Design review: a minibinder against the polymerase/histidinol phosphatase N-terminal domain-containing protein from Chloroflexota

The target is the polymerase/histidinol phosphatase N-terminal domain-containing protein from a Chloroflexota bacterium, and the sequence used may be a single domain of it. The binder is a helical minibinder of 84 residues. Every structure and every binding effect described here was computed; none was measured.

Target sequence: MTPRHDILRLIDPADLAPADSVRPPGGALVELHAHSSNRSRDSGVTVQALIEQAKHRGLDALCLTEHNTLWPDDEIRELSERHEFTVIAGMELGTDVGHVLVFGLPRYHPELLEIDRLHRVVAAEGAVAVLAHPMRHRPGRHPGWEEIQTWFHGVEVINGDHSDTVGGYHHSQTESLGLAAVAGSDAHSRPAVGRVATAVPSYVAGIYDLVRAISNGSAYPVDMRPRRTIE
Starting design: SFKELWKIFVEFFLSLSDDDFKELMDQLKKRVNGEISADEFKKFLYDNFLKYMKKNAPDADYDDLPDFIDEIAYNFYDMEVEHR

Co-folded model of the target and the binder:
Amino acid sequence: MTPRHDILRLIDPADLAPADSVRPPGGALVELHAHSSNRSRDSGVTVQALIEQAKHRGLDALCLTEHNTLWPDDEIRELSERHEFTVIAGMELGTDVGHVLVFGLPRYHPELLEIDRLHRVVAAEGAVAVLAHPMRHRPGRHPGWEEIQTWFHGVEVINGDHSDTVGGYHHSQTESLGLAAVAGSDAHSRPAVGRVATAVPSYVAGIYDLVRAISNGSAYPVDMRPRRTIE
Amino acid sequence: SFKELWKIFVEFFLSLSDDDFKELMDQLKKRVNGEISADEFKKFLYDNFLKYMKKNAPDADYDDLPDFIDEIAYNFYDMEVEHR
Repeated sequence: MTPRHDILRLIDPADLAPADSVRPPGGALVELHAHSSNRSRDSGVTVQALIEQAKHRGLDALCLTEHNTLWPDDEIRELSERHEFTVIAGMELGTDVGHVLVFGLPRYHPELLEIDRLHRVVAAEGAVAVLAHPMRHRPGRHPGWEEIQTWFHGVEVINGDHSDTVGGYHHSQTESLGLAAVAGSDAHSRPAVGRVATAVPSYVAGIYDLVRAISNGSAYPVDMRPRRTIE
Repeated sequence: SFKELWKIFVEFFLSLSDDDFKELMDQLKKRVNGEISADEFKKFLYDNFLKYMKKNAPDADYDDLPDFIDEIAYNFYDMEVEHR
């Protein structure tokens, strides 16, 4: 049994790295993976609270990646204007090979839940697909790395709901294949926002800047959580 | 604030009996193993800490308590996944 003081050190909530200490010069920190109670049944946090928390953490953009649905463009524009903060709409699709974050598609269709269809639509639309949290166990077929390289532009190698860190197995494999290694908090609550982030070495005004950074491999993961070193 | 709540939480956690500490760690293992949900673990932690706060710090600021518990529960989960 770990001594109680060692546990307290590891669970202290006051210990995230400041955004300014990790933001690339001239670039952005993006919350890539978040769910709101407005559009995801498993979330306990409103979109307003997500945006407020992203701003509080010093992030530069929030991606809304709701389960199998897409926020309308006019609502995203209204949110961005009202909060004076960049809000981007994507989706987290529950596909036959796992969860996939998608940015740049115009709408949801049920056919997108089949990876062979999704991959072709993503290519045709000039969108990007990111394999979400590959370290998470789930029933069903898991893609091998050759399939990952074929189907996706990036991999969420750090998920804020998991303890994986920069330099882990998935990160090393993703980099070796020339795919974008990214991070997402998978936020379903206010404090989960911004525990990890995706860094982009250029300004992000909207979805096309994000899509470009993922597709060209310039996006990279940042874990702002404390290192878990036991003394 | 989280700083104020953290000070109270440290006292709460260190004051747990050995049986209550074991129960908390057992609930955490169930959360990690998928036997209970993230929300069920958060509720367990919230209810126990709230009970302590009402008895021992009734005049503290409770406004941030739900967000504070979300962070603590996440950090517990993260710790247990790394320390098998």

The starting design was modelled against the target's N-terminal helix and the loops beside it. Helix 1 of the binder supplied a greasy face: Trp6, Phe9, Val10, Phe13 and Leu14 lay against target Ile7, Leu8 and Ile11, with Trp6 also reaching target Asp12 and Pro13. In helix 2, Phe21 and Met25 covered target Ile7, Asp18 formed a salt bridge with target Arg4, and Arg31 formed one with target Asp161. Helix 4 was more mixed. Its Phe76 and Met79 met the target helix, while Tyr74, Asn75, Asp78 and Glu82 dealt with polar groups around target Gly160 to Ser163 and with target Arg225 and Arg228. His83, near the binder's C-terminus, rested on target Ile230. This design was the first template.

The first mutant was Phe9Val/Phe13Gln/Val81Phe, and its predicted binding was reduced. In the template, Phe9 covered target Leu8 and Ile11, Phe13 sat over target Arg4, Ile7 and Leu8, and Val81 only grazed target Ser163. The mutant could not be placed reliably, so its own contacts are unknown. Trimming one aromatic ring and swapping another for a polar amide may have weakened the greasy face, but the three replacements cannot be separated. The template stayed as it was.

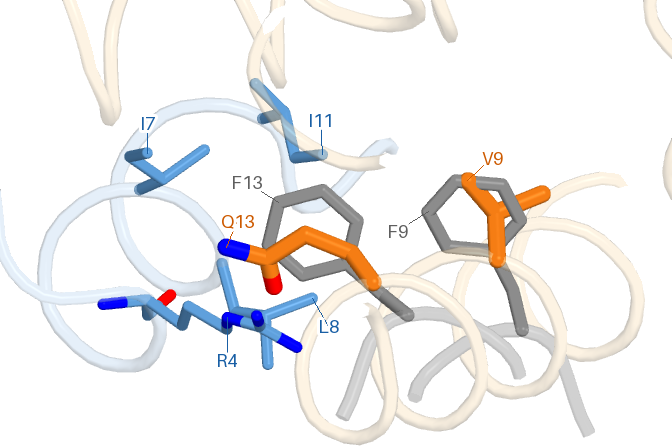
Close-up of Phe13Gln and Phe9Val, old side chains in gray, new ones in orange and target Arg4, Ile7, Leu8 and Ile11 in blue, with the mutant laid onto the earlier design's pose. The close-ups each come from a single predicted structure, whose polar contacts are dashed; the discussion ignores those that don't recur across predictions.

Next came Asp67Tyr/Phe68Tyr/Glu82Thr, which left predicted binding unchanged. Asp67 had touched target Pro191, whereas Tyr67 made only a faint contact with target Arg190. Tyr68 kept the contact of Phe68 with target Pro13, as might be expected from one aromatic ring replacing another. Thr82 still met target Ser163 but no longer reached target Arg228. The template was kept.

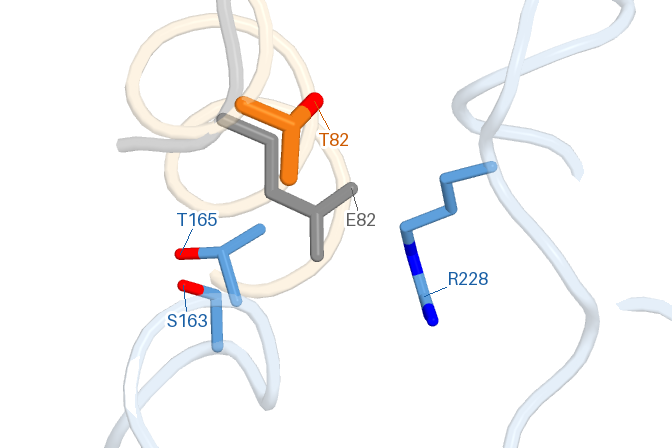
Close-up of Glu82Thr near target Ser163, Thr165 and Arg228.

For the mutant Phe2Tyr/Phe68Tyr/Asp78Ser, the calculation again found predicted binding unchanged. Tyr2 lost the hold Phe2 had on target Pro13, while Tyr68 kept its own. Asp78 had hydrogen-bonded to the backbone of target Ser163 and formed a salt bridge with target Arg228; the short, uncharged Ser78 had only slight contact with either. Asn75 picked up a hydrogen bond to target Arg228, which may have made up part of the loss. The template did not change.

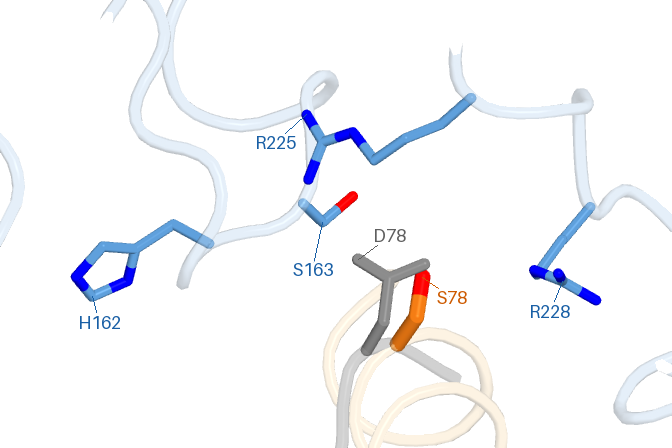
Close-up of Asp78Ser near target His162, Ser163, Arg225 and Arg228.

Phe76Tyr, a single replacement in helix 4, was disfavored by the calculation. Phe76 had been in contact with target Ile7 and Ile11. No reliable placement was found for the mutant, so the new contacts cannot be described. A likely reason is that tyrosine brings a polar hydroxyl to a spot facing two isoleucines. Phe76 remained in the template.

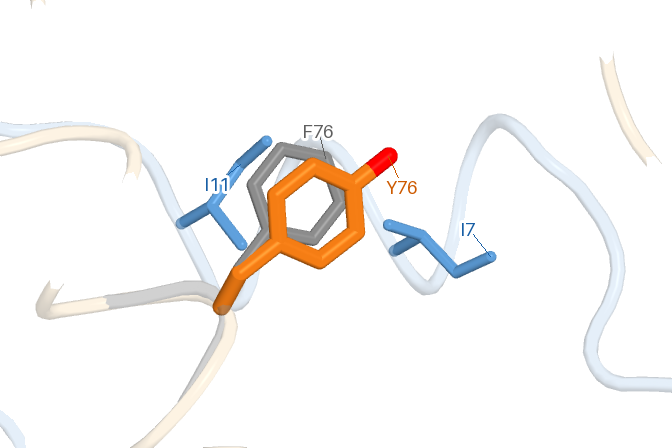
Close-up of Phe76Tyr near target Ile7 and Ile11, with the mutant laid onto the earlier design's pose.

With Met79Phe, predicted binding was unchanged. Both side chains sat against target Ile7 and Leu10, and the likeness of the outcome probably reflects one large hydrophobic group standing in for another. The template kept Met79.

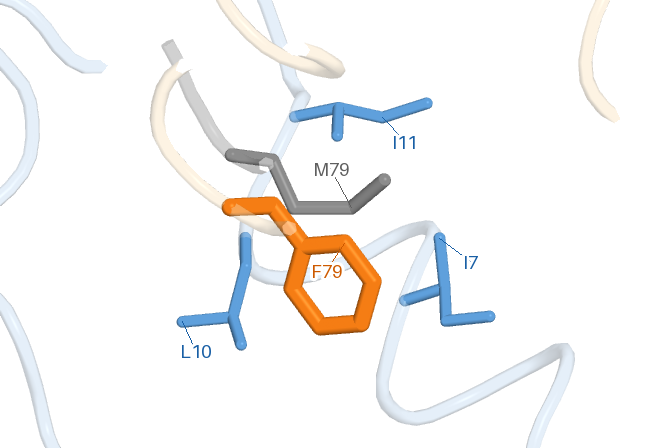
Close-up of Met79Phe near target Ile7, Leu10 and Ile11.

The mutant Phe13Asp/Asp18Tyr/Glu82Asp had its predicted binding greatly reduced. In the template, Phe13 covered target Arg4, Ile7 and Leu8, Asp18 paired with target Arg4, and Glu82 touched target Ser163 and Arg228. This mutant, too, lacked a dependable placement. Putting a charge where a ring had met target Ile7 and Leu8, while removing the charge that paired with target Arg4, plausibly hurt, though the share of each replacement is unknown. The template was retained.

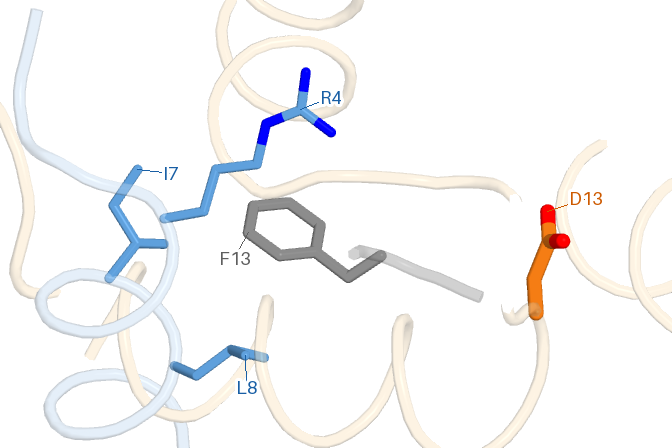
Close-up of Phe13Asp near target Arg4, Ile7 and Leu8, with the mutant laid onto the earlier design's pose.

Arg31His, in helix 2, left predicted binding unchanged. Arg31 had formed a salt bridge with target Asp161, and His31 made no lasting contact with the target. The binder also shifted: Glu71 gave up its salt bridge with target Arg195, while Tyr74 and Asp78 gained contacts with target Arg190 and Pro191. Those gains may have offset the losses. The template kept Arg31.

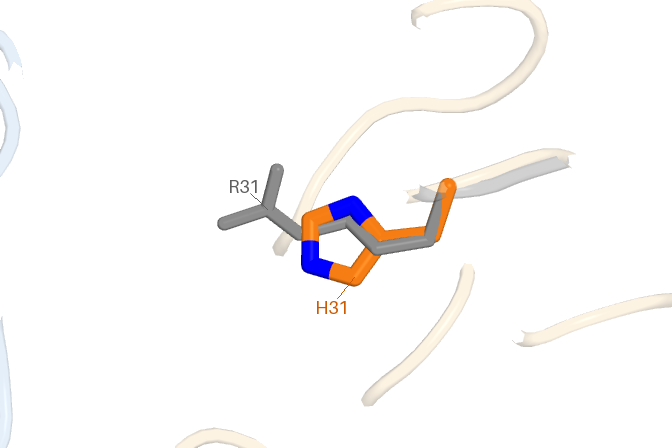
Close-up of Arg31His, with the old binder laid onto the new pose and no target residue close enough to be drawn.

Phe13Leu, tested alone, also gave unchanged predicted binding. The backbone of residue 13 still hydrogen-bonded to target Arg4, and Leu13 still covered target Leu8, though it no longer reached target Arg4 or Ile7 with its side chain. Staying hydrophobic seems to have been enough here. Phe13 stayed in the template.

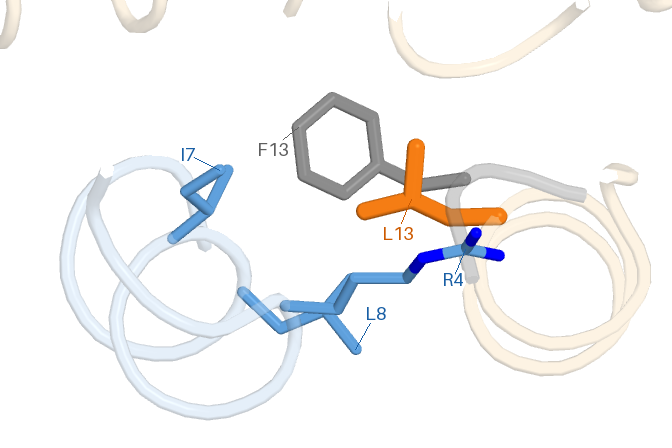
Close-up of Phe13Leu near target Arg4, Ile7 and Leu8.

In the mutant Phe76Leu/Val81Glu/Glu82Gln, predicted binding was improved. Leu76 kept contact with target Ile11 but not with target Ile7. Glu81 settled against target Ser163, which Val81 had only grazed, and Gln82 made light contact with target Ser163, Thr165 and Arg228. Elsewhere, Asp70 gained a salt bridge with target Arg195 and Asn75 a hydrogen bond to target Arg228. These added polar contacts may explain the gain, but no single replacement can be credited. All three were carried into a new template.

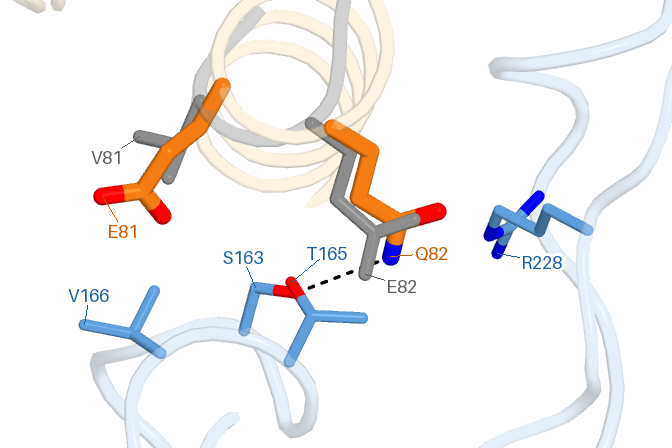
Close-up of Glu82Gln and Val81Glu near target Ser163, Thr165, Val166 and Arg228.

On that template, His83Asn greatly improved predicted binding. His83 had by then only light contact with target Leu10 and Arg228. The side chain of Asn83 hydrogen-bonded to the backbone of target Arg228 and Ile230 and lay against target Thr229 and Ile230, while Met79 gained contacts with target Ile11 and Arg228. As this was the only replacement, the gain belongs to it, probably because a small amide can bond with exposed backbone. Asn83 joined the template.

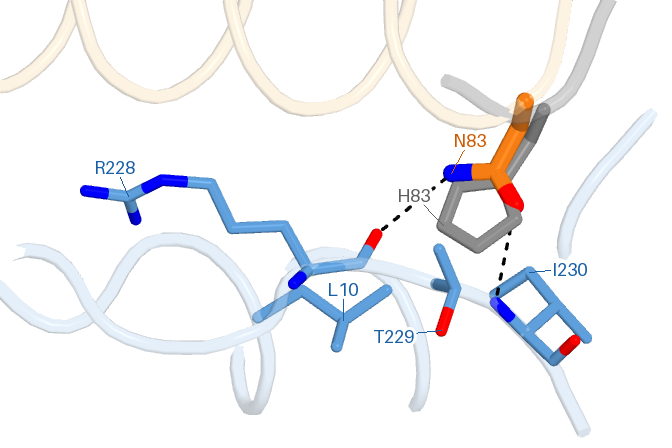
Close-up of His83Asn near target Leu10, Arg228, Thr229 and Ile230.

The mutant Phe21Ser/Leu76Val/Asn83Tyr was then strongly disfavored by the calculation. Ser21 exchanged the contacts of Phe21 with target Arg4 and Ile7 for a hydrogen bond to target Arg4. Val76 still met target Ile11. Tyr83 touched target Ile230 but lost both hydrogen bonds to the target backbone, and Met25 came away from target Ile7. Losing the ring at 21 and the amide at 83 may both have cost binding, but the mutant does not separate them. The template stood.

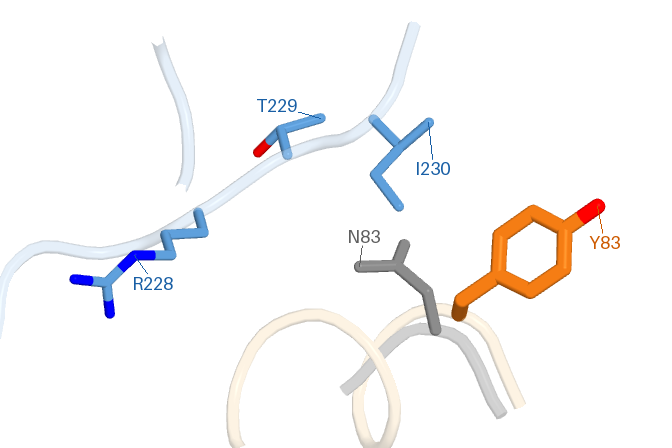
Close-up of Asn83Tyr near target Arg228, Thr229 and Ile230.

Trp6Gln/Val10Phe/Phe21Gly was another triple mutant, and its predicted binding was reduced. The binder took up a different placement. Gln6 hydrogen-bonded to the backbone of target Leu8 and Leu10, but the contacts of Trp6 with target Ile11, Asp12 and Pro13 were gone. Phe10 still met target Leu8, and Gly21 had no lasting contact. The loss of two aromatic side chains is a plausible cause, not an isolated one. The template was unchanged.

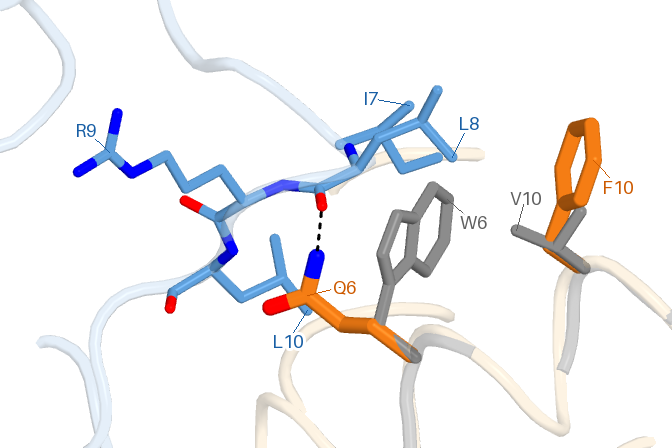
Close-up of Trp6Gln and Val10Phe near target Ile7, Leu8, Arg9 and Leu10, with the old binder laid onto the new pose.

Ala38Lys, in helix 3, was favored by the calculation, with predicted binding improved. Ala38 had no lasting contact with the target, whereas Lys38 formed a salt bridge with target Asp161. Opposite charges meeting at a formerly idle position probably account for the gain. Lys38 was added to the template.

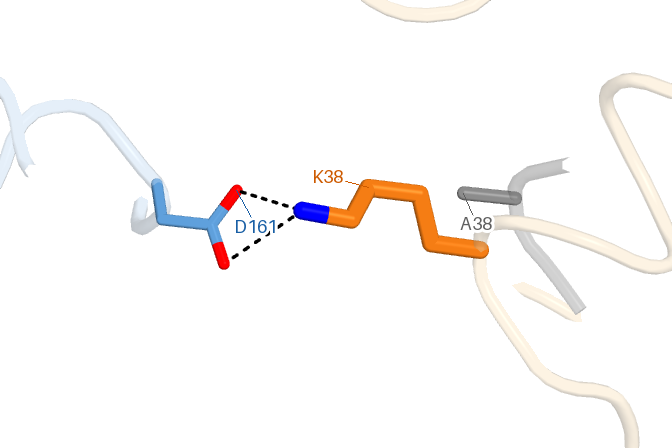
Close-up of Ala38Lys near target Asp161.

Met25Phe brought no change in predicted binding. Met25 had touched target Met1 and Ile7; Phe25 kept only target Ile7. One hydrophobic side chain again appears to have served about as well as another. Met25 was kept.

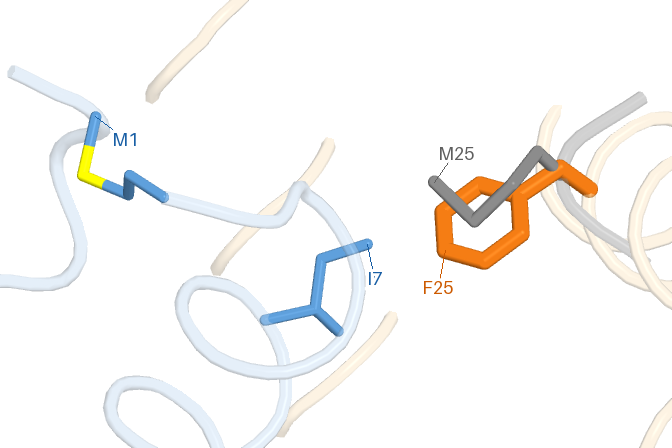
Close-up of Met25Phe near target Met1 and Ile7.

For Gln82Met, predicted binding was likewise unchanged. The side chain of Gln82 had hydrogen-bonded to the backbone of target Arg228, and Met82 rested on target Ser163 instead. The contacts do not show why losing that bond cost nothing. Gln82 stayed.

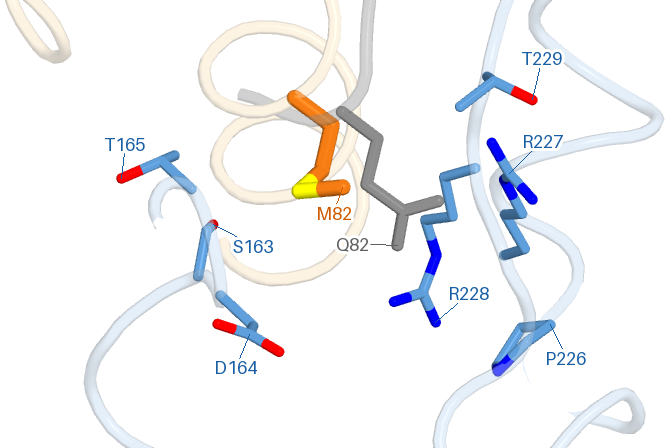
Close-up of Gln82Met near target Ser163, Asp164, Thr165, Pro226, Arg227, Arg228 and Thr229.

The best design overall was therefore the template carrying Ala38Lys, Phe76Leu, Val81Glu, Glu82Gln and His83Asn, and its predicted binding was greatly improved over the starting design.

Final design: SFKELWKIFVEFFLSLSDDDFKELMDQLKKRVNGEISKDEFKKFLYDNFLKYMKKNAPDADYDDLPDFIDEIAYNLYDMEEQNR

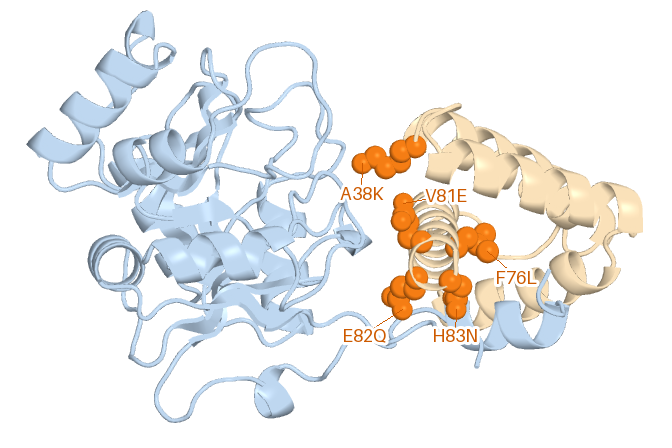
The whole final complex, with the target in pale blue, the binder in pale orange and the side chains that differ from the start as orange spheres.

The predictions favor a binder that meets this target in two ways. Against target Ile7, Leu8 and Ile11 it needs a hydrophobic face, built from positions 6, 9, 10, 13, 21, 25, 76 and 79. Leucine at 13 and phenylalanine at 25 or 79 were tolerated, so exact shape matters less there than greasiness. Tyrosine at 76 is best avoided. Polar residues at 6, 13 and 21 appeared only in mutants that lost predicted binding, always beside other replacements, so the warning against them is strong but not proven. Around the target's loops and C-terminal stretch, polar and charged side chains suit better. Asparagine at 83, bonding to the backbone of target Arg228 and Ile230, has the clearest support, followed by lysine at 38 facing target Asp161. A salt bridge is no guarantee, though, since giving up the one from Arg31 to that same aspartate cost nothing. Glutamate at 81 came with a gain but was never tested alone, and position 82 accepted glutamine or methionine equally, so it is a poor place to look for improvement.